Biochemist: The target is the putative metal-dependent hydrolase OB0413 from Oceanobacillus iheyensis: MDVRFPIGKLQVPEKVTIEDIHEWLKQIETYTNRLGETVNSLNDEELSKTYREGSWDIRQLVHHIADSQLNMYQRLKLALTDESPTVPAFDQEKWAIQPDTNLPVETSIKMLEGINERIVSLGYRLTEEQLDQSFVHQINGEISVASKVAKLAWHEEHHLAHIKIALSNNSGS

The starting nanobody, numbered sequentially along its chain, is: QLQLQESGPGLVKPSETLSLTCTVSGGSISSGSYYWGWIRQPPGKGLEWIGHIYTRGSTYYNPSLENRVTISVDTSKNQFSLKLSSVTAADTAVYYCAREGYSFKWGYSFDYRGQGTLVTVSS

Structure prediction before any mutation:
Amino acid sequence: MDVRFPIGKLQVPEKVTIEDIHEWLKQIETYTNRLGETVNSLNDEELSKTYREGSWDIRQLVHHIADSQLNMYQRLKLALTDESPTVPAFDQEKWAIQPDTNLPVETSIKMLEGINERIVSLGYRLTEEQLDQSFVHQINGEISVASKVAKLAWHEEHHLAHIKIALSNNSGS
Amino acid sequence: QLQLQESGPGLVKPSETLSLTCTVSGGSISSGSYYWGWIRQPPGKGLEWIGHIYTRGSTYYNPSLENRVTISVDTSKNQFSLKLSSVTAADTAVYYCAREGYSFKWGYSFDYRGQGTLVTVSS
Repeated sequence: MDVRFPIGKLQVPEKVTIEDIHEWLKQIETYTNRLGETVNSLNDEELSKTYREGSWDIRQLVHHIADSQLNMYQRLKLALTDESPTVPAFDQEKWAIQPDTNLPVETSIKMLEGINERIVSLGYRLTEEQLDQSFVHQINGEISVASKVAKLAWHEEHHLAHIKIALSNNSGS
Repeated sequence: QLQLQESGPGLVKPSETLSLTCTVSGGSISSGSYYWGWIRQPPGKGLEWIGHIYTRGSTYYNPSLENRVTISVDTSKNQFSLKLSSVTAADTAVYYCAREGYSFKWGYSFDYRGQGTLVTVSS
């Protein structure tokens, strides 16, 4: 198993159906509680564990999950409300070292509760036509609404797998 | 230690409403990590998913049944229920209540279910 991609890389079907969307939304709907059950009782030593040498620790991972869901949620709405708008890349390494990432993980759990509920509500109301709407990422090019919903579900599970690997390590990082 | 127990009448007359309750013990139905659902198995046939409920969110029903199905939750009793209206002999089946959990390997699957209860639709 490659610990950098413990659940593999994101694979999006060439033709995404409404049923595919609904399966991803179910993952998103229960995610925040599953993450909280994993991390809310961890002490500072546990939160400092890493899934590999040089990786983010669990505290950074939880805050990164929230930052990423927020950014991707905004891009999803931009794709639905504008005509293929250009969105900036963000520097996740620089985001992960900002002072607000020293806050308790509960702050990002609270963010995810609201963000994921909004994503689920919006997602269940998507039409087949809306699945093909898009935004343009400065580096990655055109990304569809359908692909973004897949990414929203996968990215959260990807990093939960990292957290679980870090917790399965012995003491220290 | 999580246990699910179906209860309700075993005999229902045609055109009436089938009503079942699932009592959950050893865990909380209010958990936001799971769906709570109903499946059935008609005699000599495979399992058929009826639907599920997320306790803080939406209900999701099998499209073939959705016009006749209501799933609801009573968190104060740690129970959820099934109502299936306008039943016919085709609704005769063993009914199971179940918890649906997520894993990456299996997706959503039933990780706990009850023993099942036979409901016969007959005049």

All structures and effects on binding here are computed rather than measured. In the first round, what does H to Y at position 52 of the binder do?

Structural biologist: It is predicted to diminish binding. This CDR2 histidine only grazes target K26, whereas tyrosine rests against it and forms a hydrogen bond. Binder E100 also gains a salt bridge to K26. The added contacts don't explain the loss, and the starting design remains the baseline.

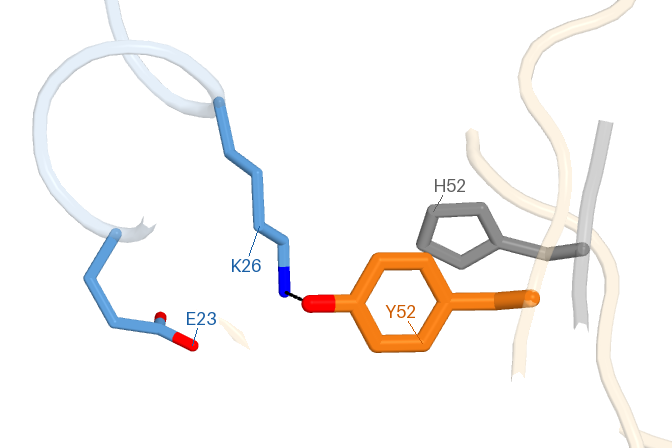
H to Y at position 52 near target E23 and K26, with the old side chain gray, the new one orange and target residues blue. Only one of the repeated predictions is pictured each time, with dashes for its possible hydrogen bonds; the text counts only contacts that most of the models share.

Biochemist: What about Y to D at position 35 with Y to Q at position 102?

Structural biologist: The pair is predicted to be severely damaging and is dropped. In CDR1, Y35 lies against target K26, E29 and T30, hydrogen-bonding to E29 and the K26 backbone. In CDR3, Y102 contacts target Q27, R34 and E157. The mutant cannot be placed reliably. Losing aromatic surface or putting an acid near E29 could be responsible.

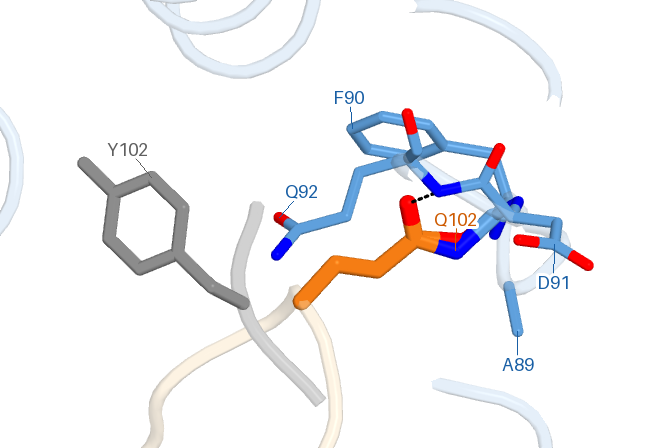
Y to Q at position 102, with the old binder overlaid on the new pose near target A89, F90, D91 and Q92.

Biochemist: And H to Y at position 52 with W to R at position 106?

Structural biologist: That is predicted to destabilize the complex, so neither is kept. Y52 again hydrogen-bonds to target K26, while CDR3 position 106 has no lasting target contact either way. Perhaps tyrosine is too bulky at 52.

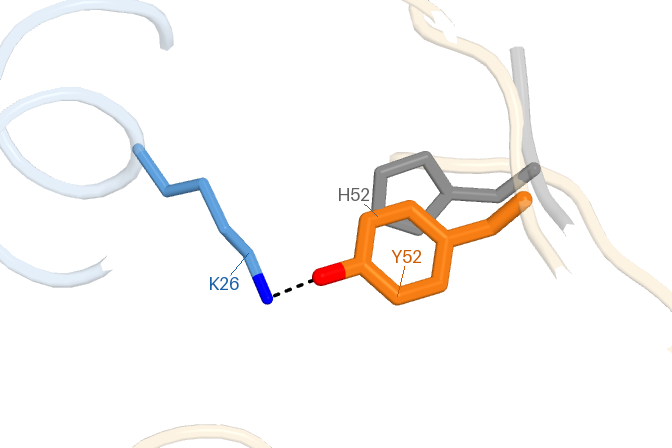
H to Y at position 52 beside target K26.

Biochemist: How about T to Y at position 55, K to P at position 105 and W to R at position 106?

Structural biologist: Together they are predicted to boost binding, and they enter the baseline. None of these positions steadily touches the target before or after, though binder S33 gains a hydrogen bond to the backbone of target R34. An effect on loop shape is plausible, but no single mutation can be credited.

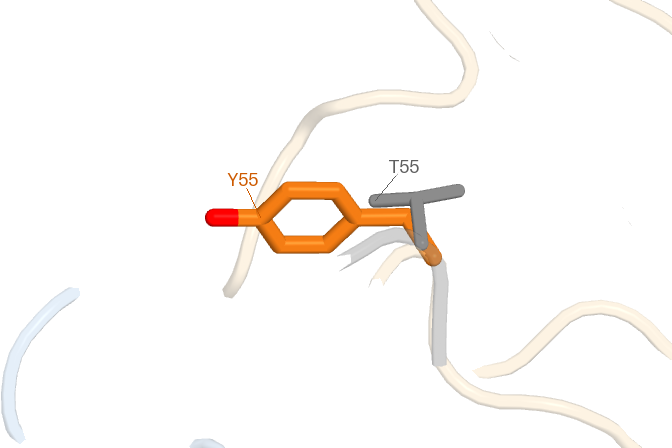
T to Y at position 55, with no target residue close enough to draw.

Biochemist: What does S to T at position 58 do?

Structural biologist: It is predicted to be tolerated, without an advantage, so serine stays. Either hydroxyl at this CDR2 site hydrogen-bonds to target E29, and the extra methyl seems to matter little.

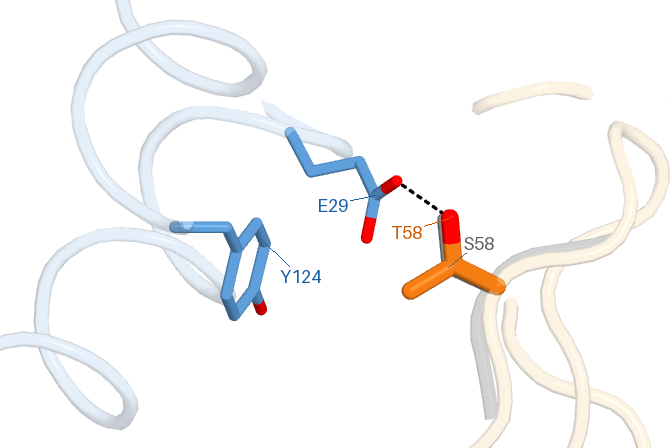
S to T at position 58 near target E29 and Y124.

Biochemist: And S to N at position 58?

Structural biologist: Predicted binding is about the same, and the baseline stands. Asparagine keeps the bond to target E29 and adds packing against it, but binder Y60 loses hydrogen bonds to target E29 and Y124 and contact with K26. These changes may cancel out.

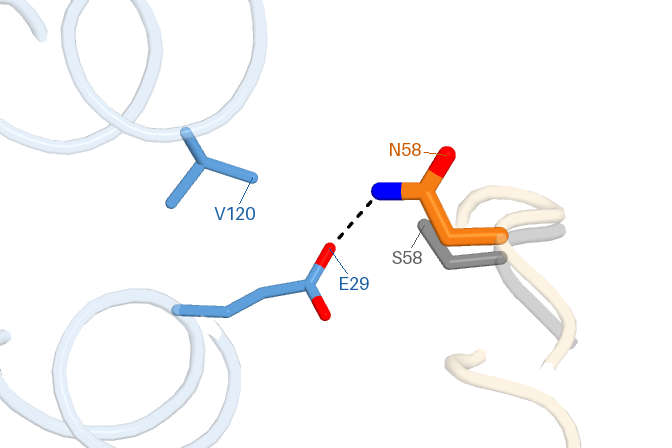
S to N at position 58 near target E29 and V120.

Biochemist: What happens with R to H at position 56?

Structural biologist: It is predicted to stabilize the complex and is carried forward. Arginine in this CDR2 position forms a salt bridge with target E117, while histidine merely brushes target E29. Binder S58 also loses its bond to E29, so the contacts don't account for the improvement.

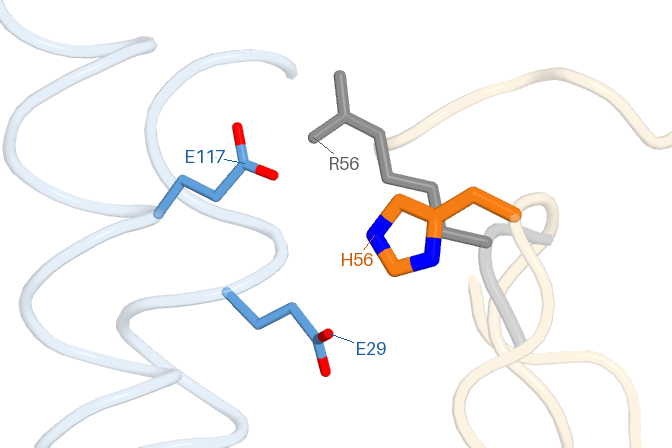
R to H at position 56 near target E29 and E117.

Biochemist: How does the round with H to W at position 56 and Y to S at position 112 go?

Structural biologist: The pair is predicted to be tolerated, leaving the baseline in place. Tryptophan leans on target E117, and neither residue at CDR3 position 112 steadily engages the target. Hydrogen bonds appear elsewhere to target N33 and E29, while the one to the R34 backbone disappears.

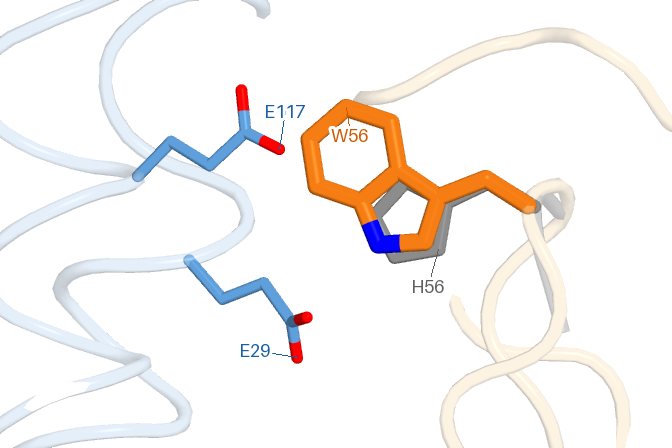
H to W at position 56 near target E29 and E117.

Biochemist: What about S to T at position 31, G to S at position 37 and H to R at position 56?

Structural biologist: This set is predicted to be damaging and is discarded. In CDR1, residue 31 still skims target E37, and residue 37 makes no steady target contact. Arginine restores the bridge to target E117, but binder S33, Y54 and Y60 each lose an interaction, which may outweigh the gains.

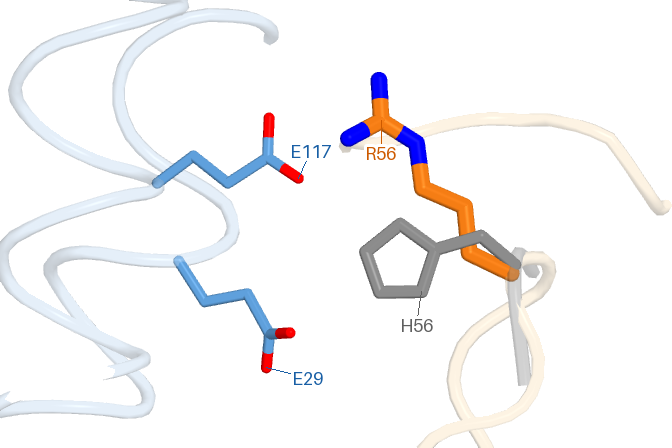
H to R at position 56 near target E29 and E117.

Biochemist: And S to T at position 31 and H to R at position 56, with Y to W at position 108?

Structural biologist: These are predicted to preserve binding, so the baseline holds. T31 hydrogen-bonds to target E37, and R56 pairs with target E117. In CDR3, tryptophan trades tyrosine's hydrogen bonds to target T30 and the K26 backbone for broader packing across K26, Q27 and T30. Compared with the previous round, adding tryptophan or keeping G37 may help.

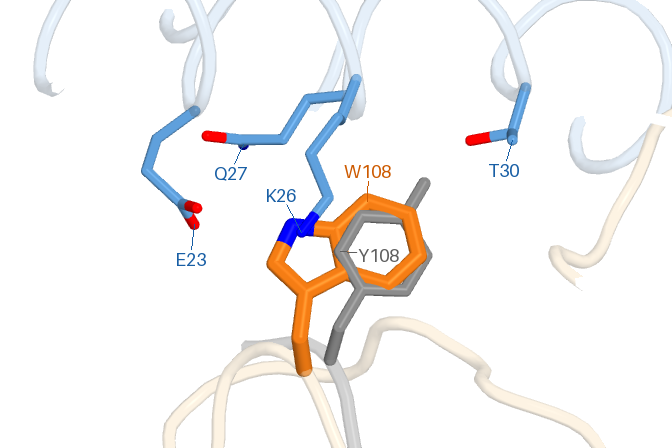
Y to W at position 108 near target E23, K26, Q27 and T30.

Biochemist: What of H to K at position 56, F to W at position 104 and Y to W at position 108?

Structural biologist: The combination is predicted to be slightly advantageous and becomes the baseline. K56 forms a salt bridge with target E117, W104 in CDR3 sits against target I7 as phenylalanine does, and W108 covers target K26, Q27 and T30. Binder E100 also pairs with K26. Complementary charges and larger rings may both contribute.

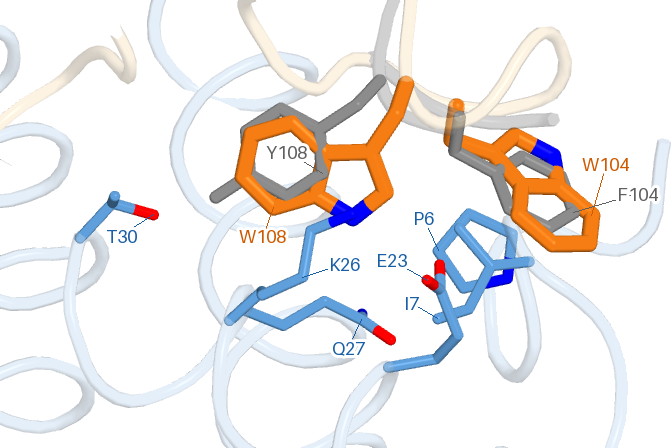
Y to W at position 108 and F to W at position 104, with target P6, I7, E23, K26, Q27 and T30.

Biochemist: How do S to T at position 33 and W to D at position 108 fare?

Structural biologist: They are predicted to destabilize the complex greatly, and neither is retained. In the baseline, S33 of CDR1 hydrogen-bonds to target E37 and W108 lies along a target helix. The mutant has no dependable binding mode. Replacing a broad ring with a small acid is a likely cause, though threonine could contribute.

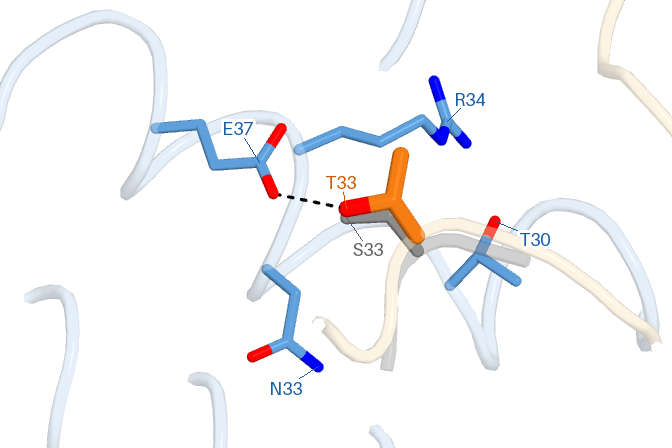
S to T at position 33 near target T30, N33, R34 and E37.

Biochemist: And H to I at position 52 with W to Y at position 108?

Structural biologist: The pair is predicted to be tolerated, with no change of baseline. Isoleucine contacts target K26, as histidine now does. Y108 touches target K26 and Q27 and recovers its hydrogen bonds, suggesting that either aromatic suits this surface.

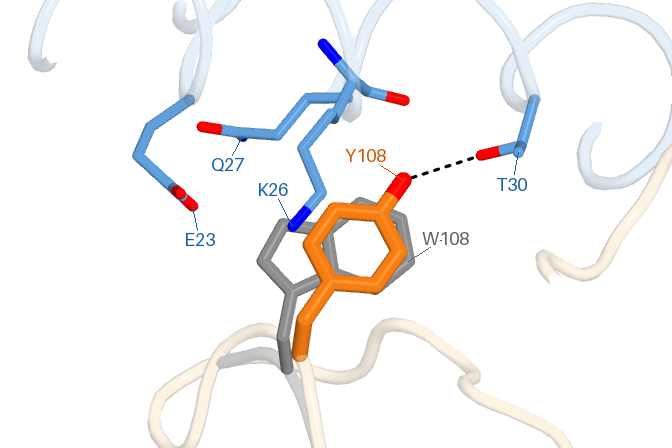
W to Y at position 108 near target E23, K26, Q27 and T30.

Biochemist: What about K to R at position 56, S to L at position 103 and W to F at position 104?

Structural biologist: Together they are predicted to diminish binding and are left out. The bridge to target E117 and the contact with I7 both persist. In CDR3, L103 just reaches target K164, where serine has no steady contact. These small differences offer no clear explanation.

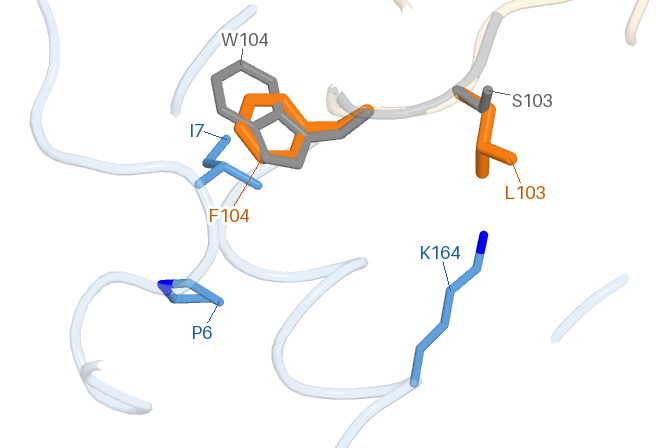
W to F at position 104 and S to L at position 103, with target P6, I7 and K164.

Biochemist: Which design is best overall?

Structural biologist: The one carrying Y55, K56, W104, P105, R106 and W108. It is predicted to bind far better than the start, with moderate confidence in its interface: QLQLQESGPGLVKPSETLSLTCTVSGGSISSGSYYWGWIRQPPGKGLEWIGHIYYKGSTYYNPSLENRVTISVDTSKNQFSLKLSSVTAADTAVYYCAREGYSWPRGWSFDYRGQGTLVTVSS

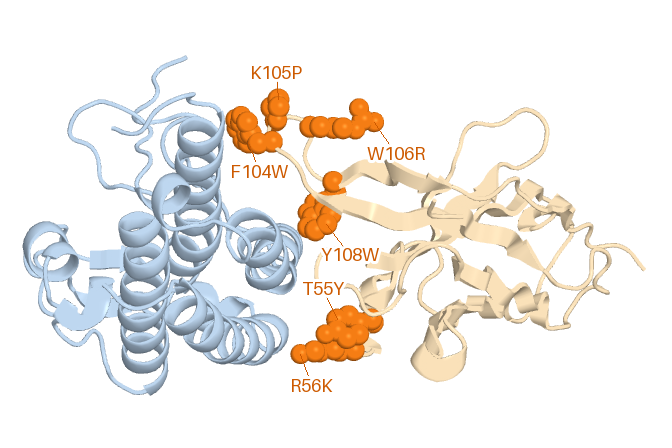
The whole final complex, with the target pale blue, the binder pale orange and side chains that differ from the start as orange spheres.

Biochemist: So what does this target want from a binder?

Structural biologist: The predictions favor aromatics at binder positions 35, 54, 102 and 108 over the target's helical surface from K26 to R34, with Y60 against target Y124 and a ring at 104 against target I7. Around these, binder S33 and S58 offer hydroxyls to target E37 and E29, and binder E100 and K56 pair with target K26 and E117. That last bridge seems optional, since histidine outperforms arginine without it. Binder Y55, P105 and R106 are favored as a group despite lacking steady contacts. The predictions argue against tyrosine at 52 and, most strongly, against combinations that replace the central aromatics with smaller polar or acidic side chains.